Scientist: The target is antibiotic biosynthesis monooxygenase from Actinomycetospora succinea: MYVIHIAVSLKPGRADEALRSLTDHIVPMSKQRPGFVKGTWYGDGESQGFALLTYSSRELAEQAAADISSTGPGADDPIALESVDVYAVQAEA

The starting nanobody, numbered sequentially, is: QVQLQESGGGLVQAGGSLRLSCAASGSILSFYEVGWYRQAPGKEREFVAAIESDGSTDYADSVKGRFTISRDNAKNTVYLQMNSLKPEDTAVYYCAVATWWSNRPGYWGQGTQVTVSS

Predicted starting complex, target first:
Amino acid sequence: MYVIHIAVSLKPGRADEALRSLTDHIVPMSKQRPGFVKGTWYGDGESQGFALLTYSSRELAEQAAADISSTGPGADDPIALESVDVYAVQAEA
Amino acid sequence: QVQLQESGGGLVQAGGSLRLSCAASGSILSFYEVGWYRQAPGKEREFVAAIESDGSTDYADSVKGRFTISRDNAKNTVYLQMNSLKPEDTAVYYCAVATWWSNRPGYWGQGTQVTVSS
């Protein structure tokens, strides 16, 4: 299995909006993607956010990461993209 | 970045048909919701049709039964088949993509003119 690691920043004063967009759109969209296994979204709730998205294959993870990074959030969105990286899963507990 | 290009517009008589195409770089159209919108002179842009990644479709009431949205994943292209065209369908038609990041369309094409004469 492969993971996509995503880092974002939350725009000042817009953390609650970002967290609603996460639950209302980003999570459902992630669940519909081919090869999606699970996702964990975490952060400090005010300025930094992260996602660890697990995919069933390298190809599907790399395709999703490329699409996510090439589209990016819009100027009006409550978040800004910092990084997108793909790694192999080496162990789980 | 993602670029969208509409094609297939033109002049057609009422009752006629046109097929619009929306082509994109990369595979973005196969993974995201793609919509068609239209804007007539002096009016606000309005929703026409959308197709989701799972193939689910939605249509504005004014076009149901006359328009069909479809996707060809091999060509990374979305189509809008427009049948039984009316003068009221005259507008610039845009394709747009709502990405993983937002339910609002973030990428828009340049538009293609559709003119329906009586």

Colleague: Every structure and binding outcome here comes from computation, not experiment.

Scientist: Does W100R/S102G bind more tightly or more loosely than the starting design?

Colleague: More tightly, by prediction, so it becomes the parent. In CDR3, Trp100 lay against a hydrophobic target patch including Ile26 and Met29. Arg100 keeps those two and adds a salt bridge to target Asp67. Gly102 loses serine's backbone hydrogen bond to target His25. The pose also shifts, so neither swap gets sole credit.

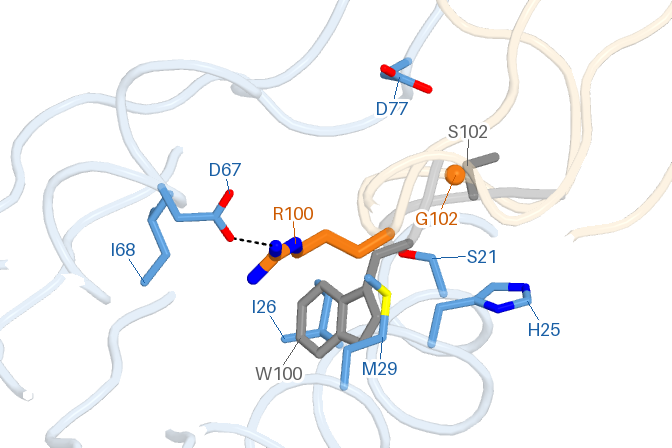
W100R/S102G near target His25, Ile26, Met29 and Asp67, with the old binder laid onto the new pose; old side chains are gray, new ones orange and target residues blue. Only one of the repeated predictions is pictured each time, with dashes for its possible hydrogen bonds; a bond that most other predictions lack is treated as absent in the text.

Scientist: Would you keep S53F/D54N/G106S or drop it?

Colleague: Keep it as the new parent; predicted binding improves. In CDR2, Ser53 made no steady contact, whereas Phe53 covers target Pro28, Met29 and Gln32, plausibly burying nonpolar surface. Asn54 only grazes Gln32. In CDR3, Ser106 trades glycine's backbone bonds to target Ala75 and Asp76 for a hydrogen bond to Asp77.

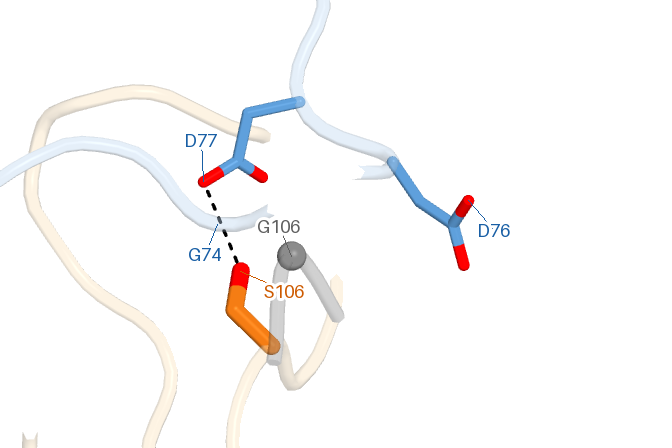
G106S beside target Gly74, Asp76 and Asp77.

Scientist: True or false: R100S weakens binding.

Colleague: True, predicted binding is far weaker, and no reliable pose emerges. Serine is probably too short to replace arginine's packing against target His25, Ile26 and Met29.

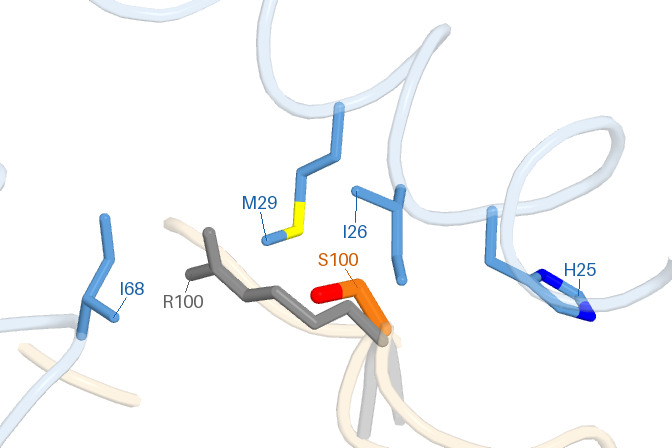
R100S with target His25, Ile26, Met29 and Ile68.

Scientist: Would W101L improve on the parent?

Colleague: No, it's a predicted setback. The binder's Trp101 fills a pocket lined by target Ile26, Ile68, Gly72, Pro73, Asp77, Ile79 and Leu81, and hydrogen-bonds to Thr71's backbone. Leucine reaches only part of that lining and lacks the ring NH, so hydrophobicity alone seems insufficient.

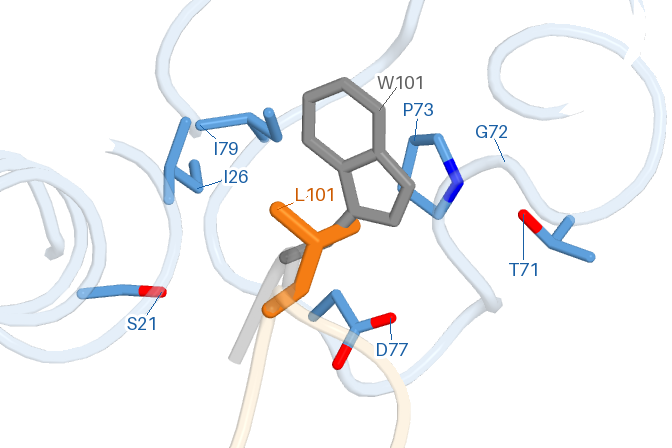
W101L among target Ile26, Thr71, Pro73 and Ile79.

Scientist: Is F31M tighter or looser?

Colleague: Tighter in the model, and it's carried forward. Both side chains rest on target Thr71 from CDR1. Elsewhere, binder Thr99 gains a hydrogen bond to target Asp77, and binder Tyr107 engages target Pro73 and Gly74. Flexible methionine may let CDR3 settle better.

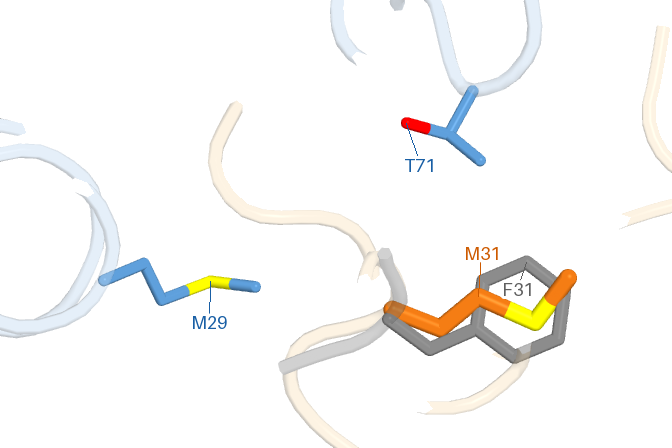
F31M near target Met29 and Thr71.

Scientist: Keep or drop S30T/G102N/N103Y?

Colleague: Drop it; predicted binding suffers badly, with no dependable pose. In the parent, Ser30 hydrogen-bonds to target Asp67 and Thr71, Gly102 to Ser21 and His25, and Asn103 to Glu17's backbone. All three replacements are bulkier, so crowding is plausible, but I can't single one out.

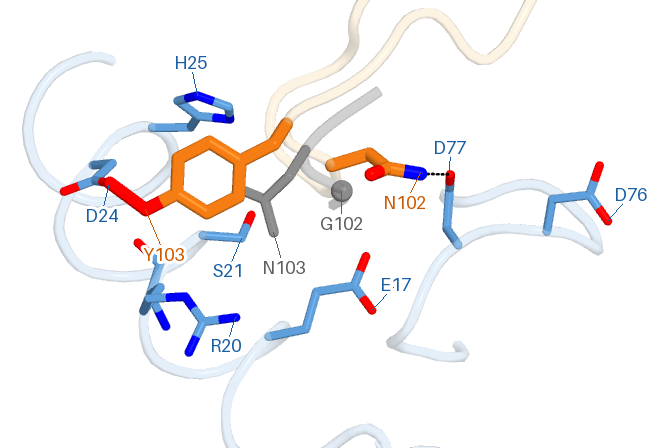
G102N and N103Y near target Glu17, Ser21, His25 and Asp77.

Scientist: True or false: Y32F makes a weaker binder.

Colleague: False, it's predicted to be stronger and becomes the parent. Either ring packs against target His25 and Met29, and the hydroxyl had no steady bond there, so removing it may ease burial. New hydrogen bonds link binder Ser30, Thr99 and Arg100 to target Ser70, His25 and Asp67, respectively.

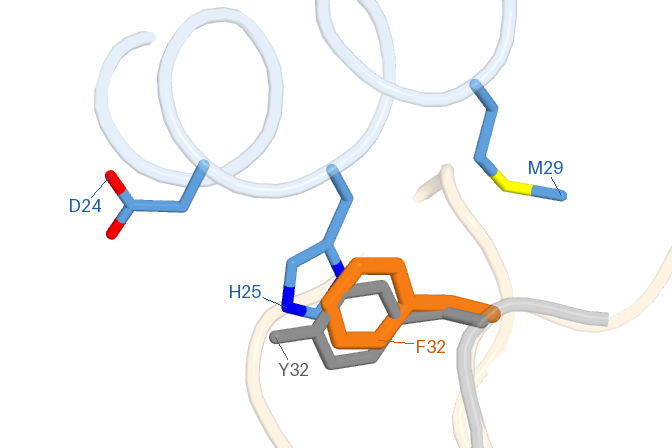
Y32F beside target Asp24, His25 and Met29.

Scientist: Would moving to N54T/N103Q be an improvement?

Colleague: No, a large predicted setback. Binder position 54 still just brushes target Gln32. Gln103 keeps contact with target Arg20 and Ser21 but loses asparagine's bond to Glu17's backbone, and the new Ser30 and Thr99 bonds vanish. The longer amide may nudge the loop, though it isn't tested alone.

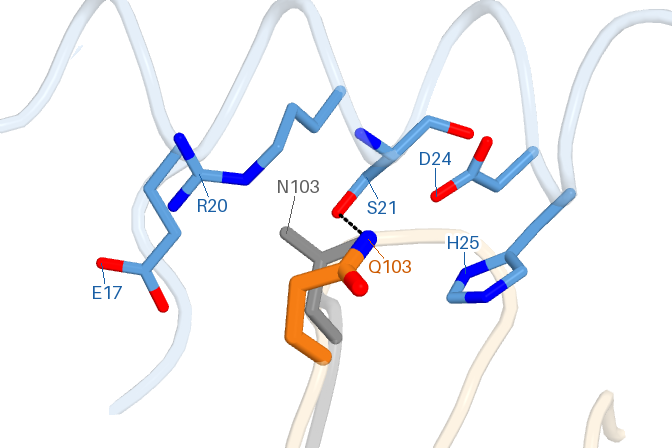
N103Q near target Glu17, Arg20 and Ser21.

Scientist: Does F32Y/R100F/S106A tighten or loosen binding?

Colleague: It's predicted to loosen it greatly, leaving no trustworthy pose. Phenylalanine can't make Arg100's salt bridge to target Asp67, alanine lacks the hydroxyl Ser106 can offer target Asp77, and Tyr32 restores the less favored ring. Any of these could contribute.

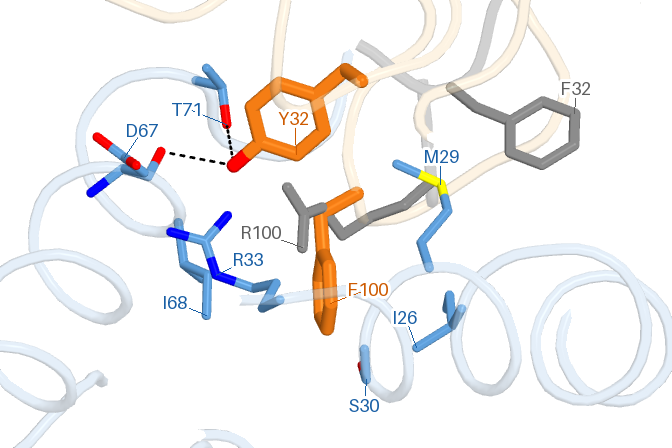
R100F and F32Y near target Ile26, Met29, Asp67 and Ile68.

Scientist: Would you keep A98V/N103I?

Colleague: I'd drop it; modelled binding falls sharply. Ile103 lies against target Glu17, Arg20 and Ser21 without asparagine's hydrogen bonds. Val98, also in CDR3, skims target His25, where alanine made no steady contact. Meanwhile, binder Ser30, Met31 and Phe32 each lose a contact.

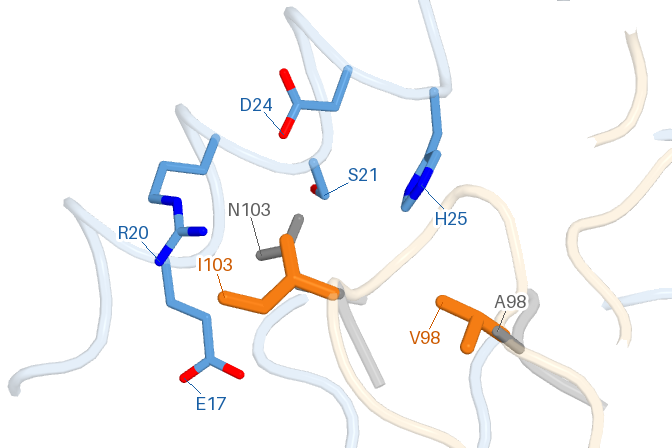
N103I and A98V near target Glu17, Arg20, Ser21 and His25.

Scientist: True or false: L29S/E33Q weakens the binder.

Colleague: True, as predicted, so the parent stays. In CDR1, position 29 hardly meets the target before or after, and position 33 has no steady contact. Yet binder Arg100 loses its packing on target His25 and its bond to Asp67's backbone, suggesting an indirect effect.

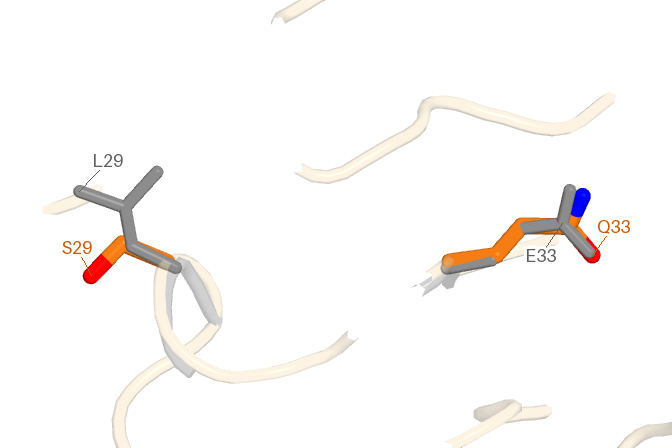
L29S/E33Q, with no target residue close enough to draw.

Scientist: Would F32Y/G102F/S106F do better than the parent?

Colleague: No, it's predicted to be far worse, without a credible pose. The binder's Gly102 bonds through its backbone to target His25, probably leaving little room for a ring. Phe106 also can't reproduce serine's side-chain bonding toward target Asp77, and the hydroxyl returns at 32, so the blame is unresolved.

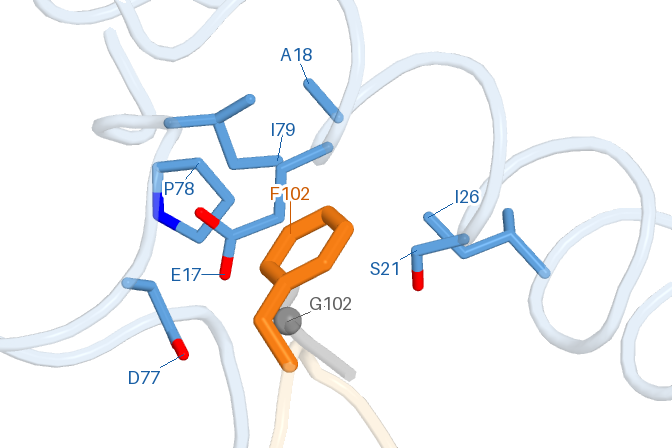
G102F among target Ser21, Ile26, Asp77 and Ile79.

Scientist: Tighter or looser with F32Y/R100F/G102S?

Colleague: Much looser by prediction, again with no reliable pose. Binder Tyr32 and Ser102 both appeared in earlier posed designs, which makes losing Arg100's charge beside target Asp67 a suspect, though not a proven cause.

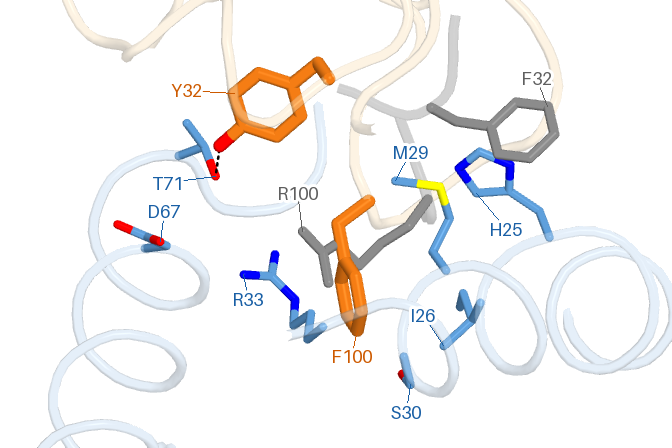
R100F and F32Y near target His25, Met29 and Asp67.

Scientist: And A98V alone: keep or drop?

Colleague: Drop it; predicted binding suffers heavily. Valine only brushes target His25, but binder Ser30, Met31 and Phe32 lose their contacts with target Ser70, Thr71 and His25, respectively. The same losses accompanied A98V/N103I, so in this parent the branched side chain seems enough to displace CDR1.

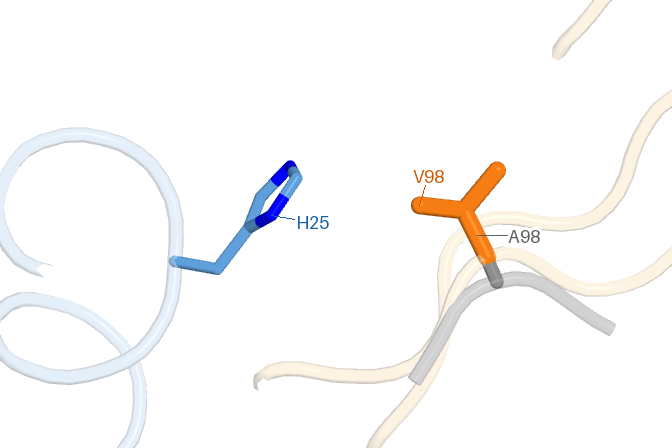
A98V beside target His25.

Scientist: True or false: L29S/A98V/N103I weakens binding.

Colleague: False, predicted binding strengthens, and this becomes the parent. Ile103 again replaces hydrogen bonds with packing along target Glu17, Arg20 and Ser21, while Ser29 and Val98 remain marginal contacts. This time CDR1 keeps its hold. Only L29S separates this from A98V/N103I, so the smaller residue may make room for valine, though the contacts don't show how.

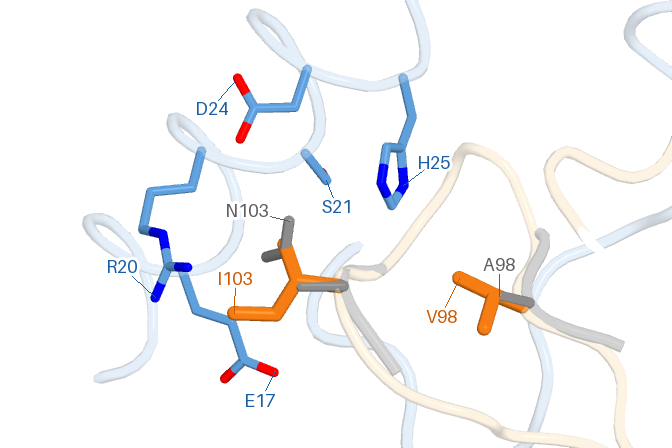
N103I and A98V with target Glu17, Arg20, Ser21 and His25.

Scientist: Would switching to F32A/S106P/Y107I help?

Colleague: No, the prediction is far worse, with no convincing pose. Alanine removes the ring against target His25 and Met29, and proline can't donate a hydrogen bond to target Asp77. Isoleucine can't replace Tyr107's bonds to the backbone of target Gly72 and Pro73. Several supports go at once.

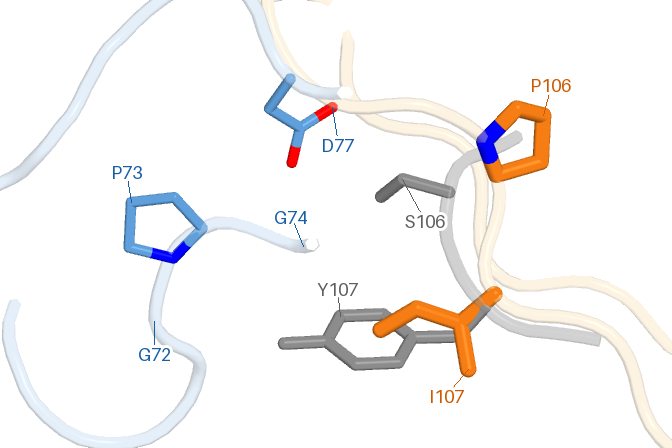
Y107I and S106P near target Gly72, Pro73, Gly74 and Asp77, with the variant laid onto the parent's pose.

Scientist: Does R100F/I103P bind more tightly or more loosely?

Colleague: Far more loosely, the model says. Phe100 still meets target Met29 and Ile68 but gives up arginine's contacts with His25, Ile26 and Asp67. Pro103 loses isoleucine's packing along the target helix and may distort the loop. The pose shifts, and binder Ser30 loses its hydrogen bonds.

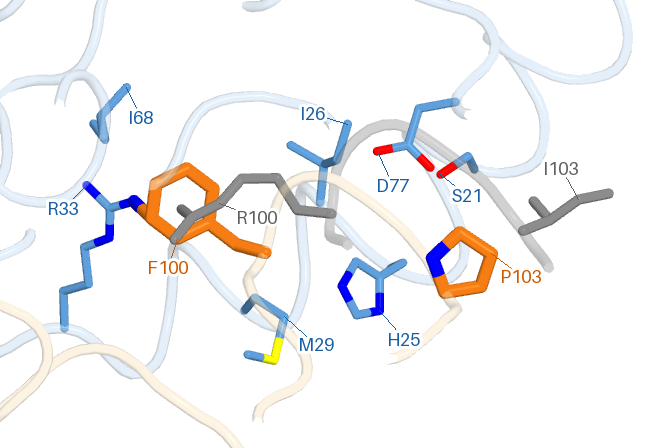
R100F/I103P near target Ser21, His25, Met29 and Ile68.

Scientist: Keep or drop S29V?

Colleague: Either way; predicted binding is about the same, so the parent stays. Both residues only skirt target Met29 and Asp67. Neighboring binder Ser30 exchanges a hydrogen bond to target Thr71 for one to Asp67, apparently an even trade.

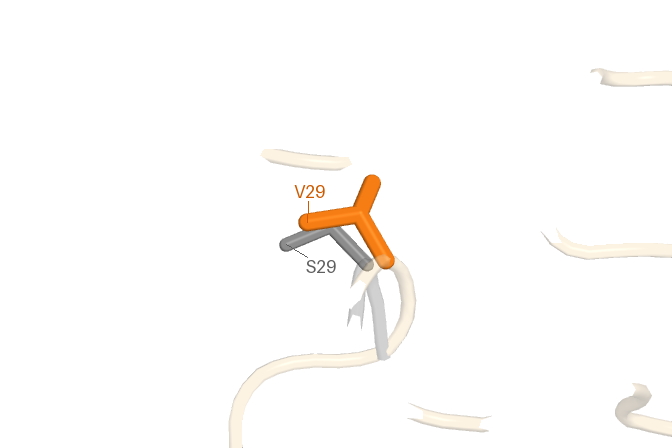
S29V, with no target residue near enough to show.

Scientist: Which design is best overall?

Colleague: The one carrying L29S/F31M/Y32F/S53F/D54N/A98V/W100R/S102G/N103I/G106S, which has a confidently modelled interface and is predicted to bind far better than the start: QVQLQESGGGLVQAGGSLRLSCAASGSISSMFEVGWYRQAPGKEREFVAAIEFNGSTDYADSVKGRFTISRDNAKNTVYLQMNSLKPEDTAVYYCAVVTRWGIRPSYWGQGTQVTVSS

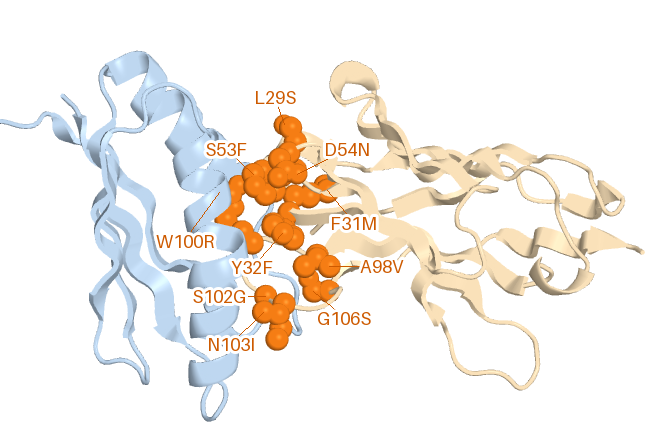
The final complex, with the target pale blue, the binder pale orange and side chains that differ from the start as orange spheres.

Scientist: So what does this target want from a binder?

Colleague: The predictions favor a CDR3 anchored by Trp101, filling the target's hydrophobic pocket, and Arg100, which combines packing on target Ile26 and Met29 with a salt bridge to Asp67. They favor tiny glycine at 102, and hydrogen-bonding Ser106 and Tyr107 facing the target's Gly72 to Asp77 loop. Around that core, binder Phe32 and Phe53 cover target Met29 and its neighbors, Met31 rests on target Thr71, and Ser30 bonds beside it.

They disfavor shrinking binder positions 100 or 101. Bulk at 102, phenylalanine at 100 and proline in CDR3 also look risky, though those appear only in combinations. Val98 and Ile103 are favored only with a small residue at 29, so even positions with little target contact need judging together.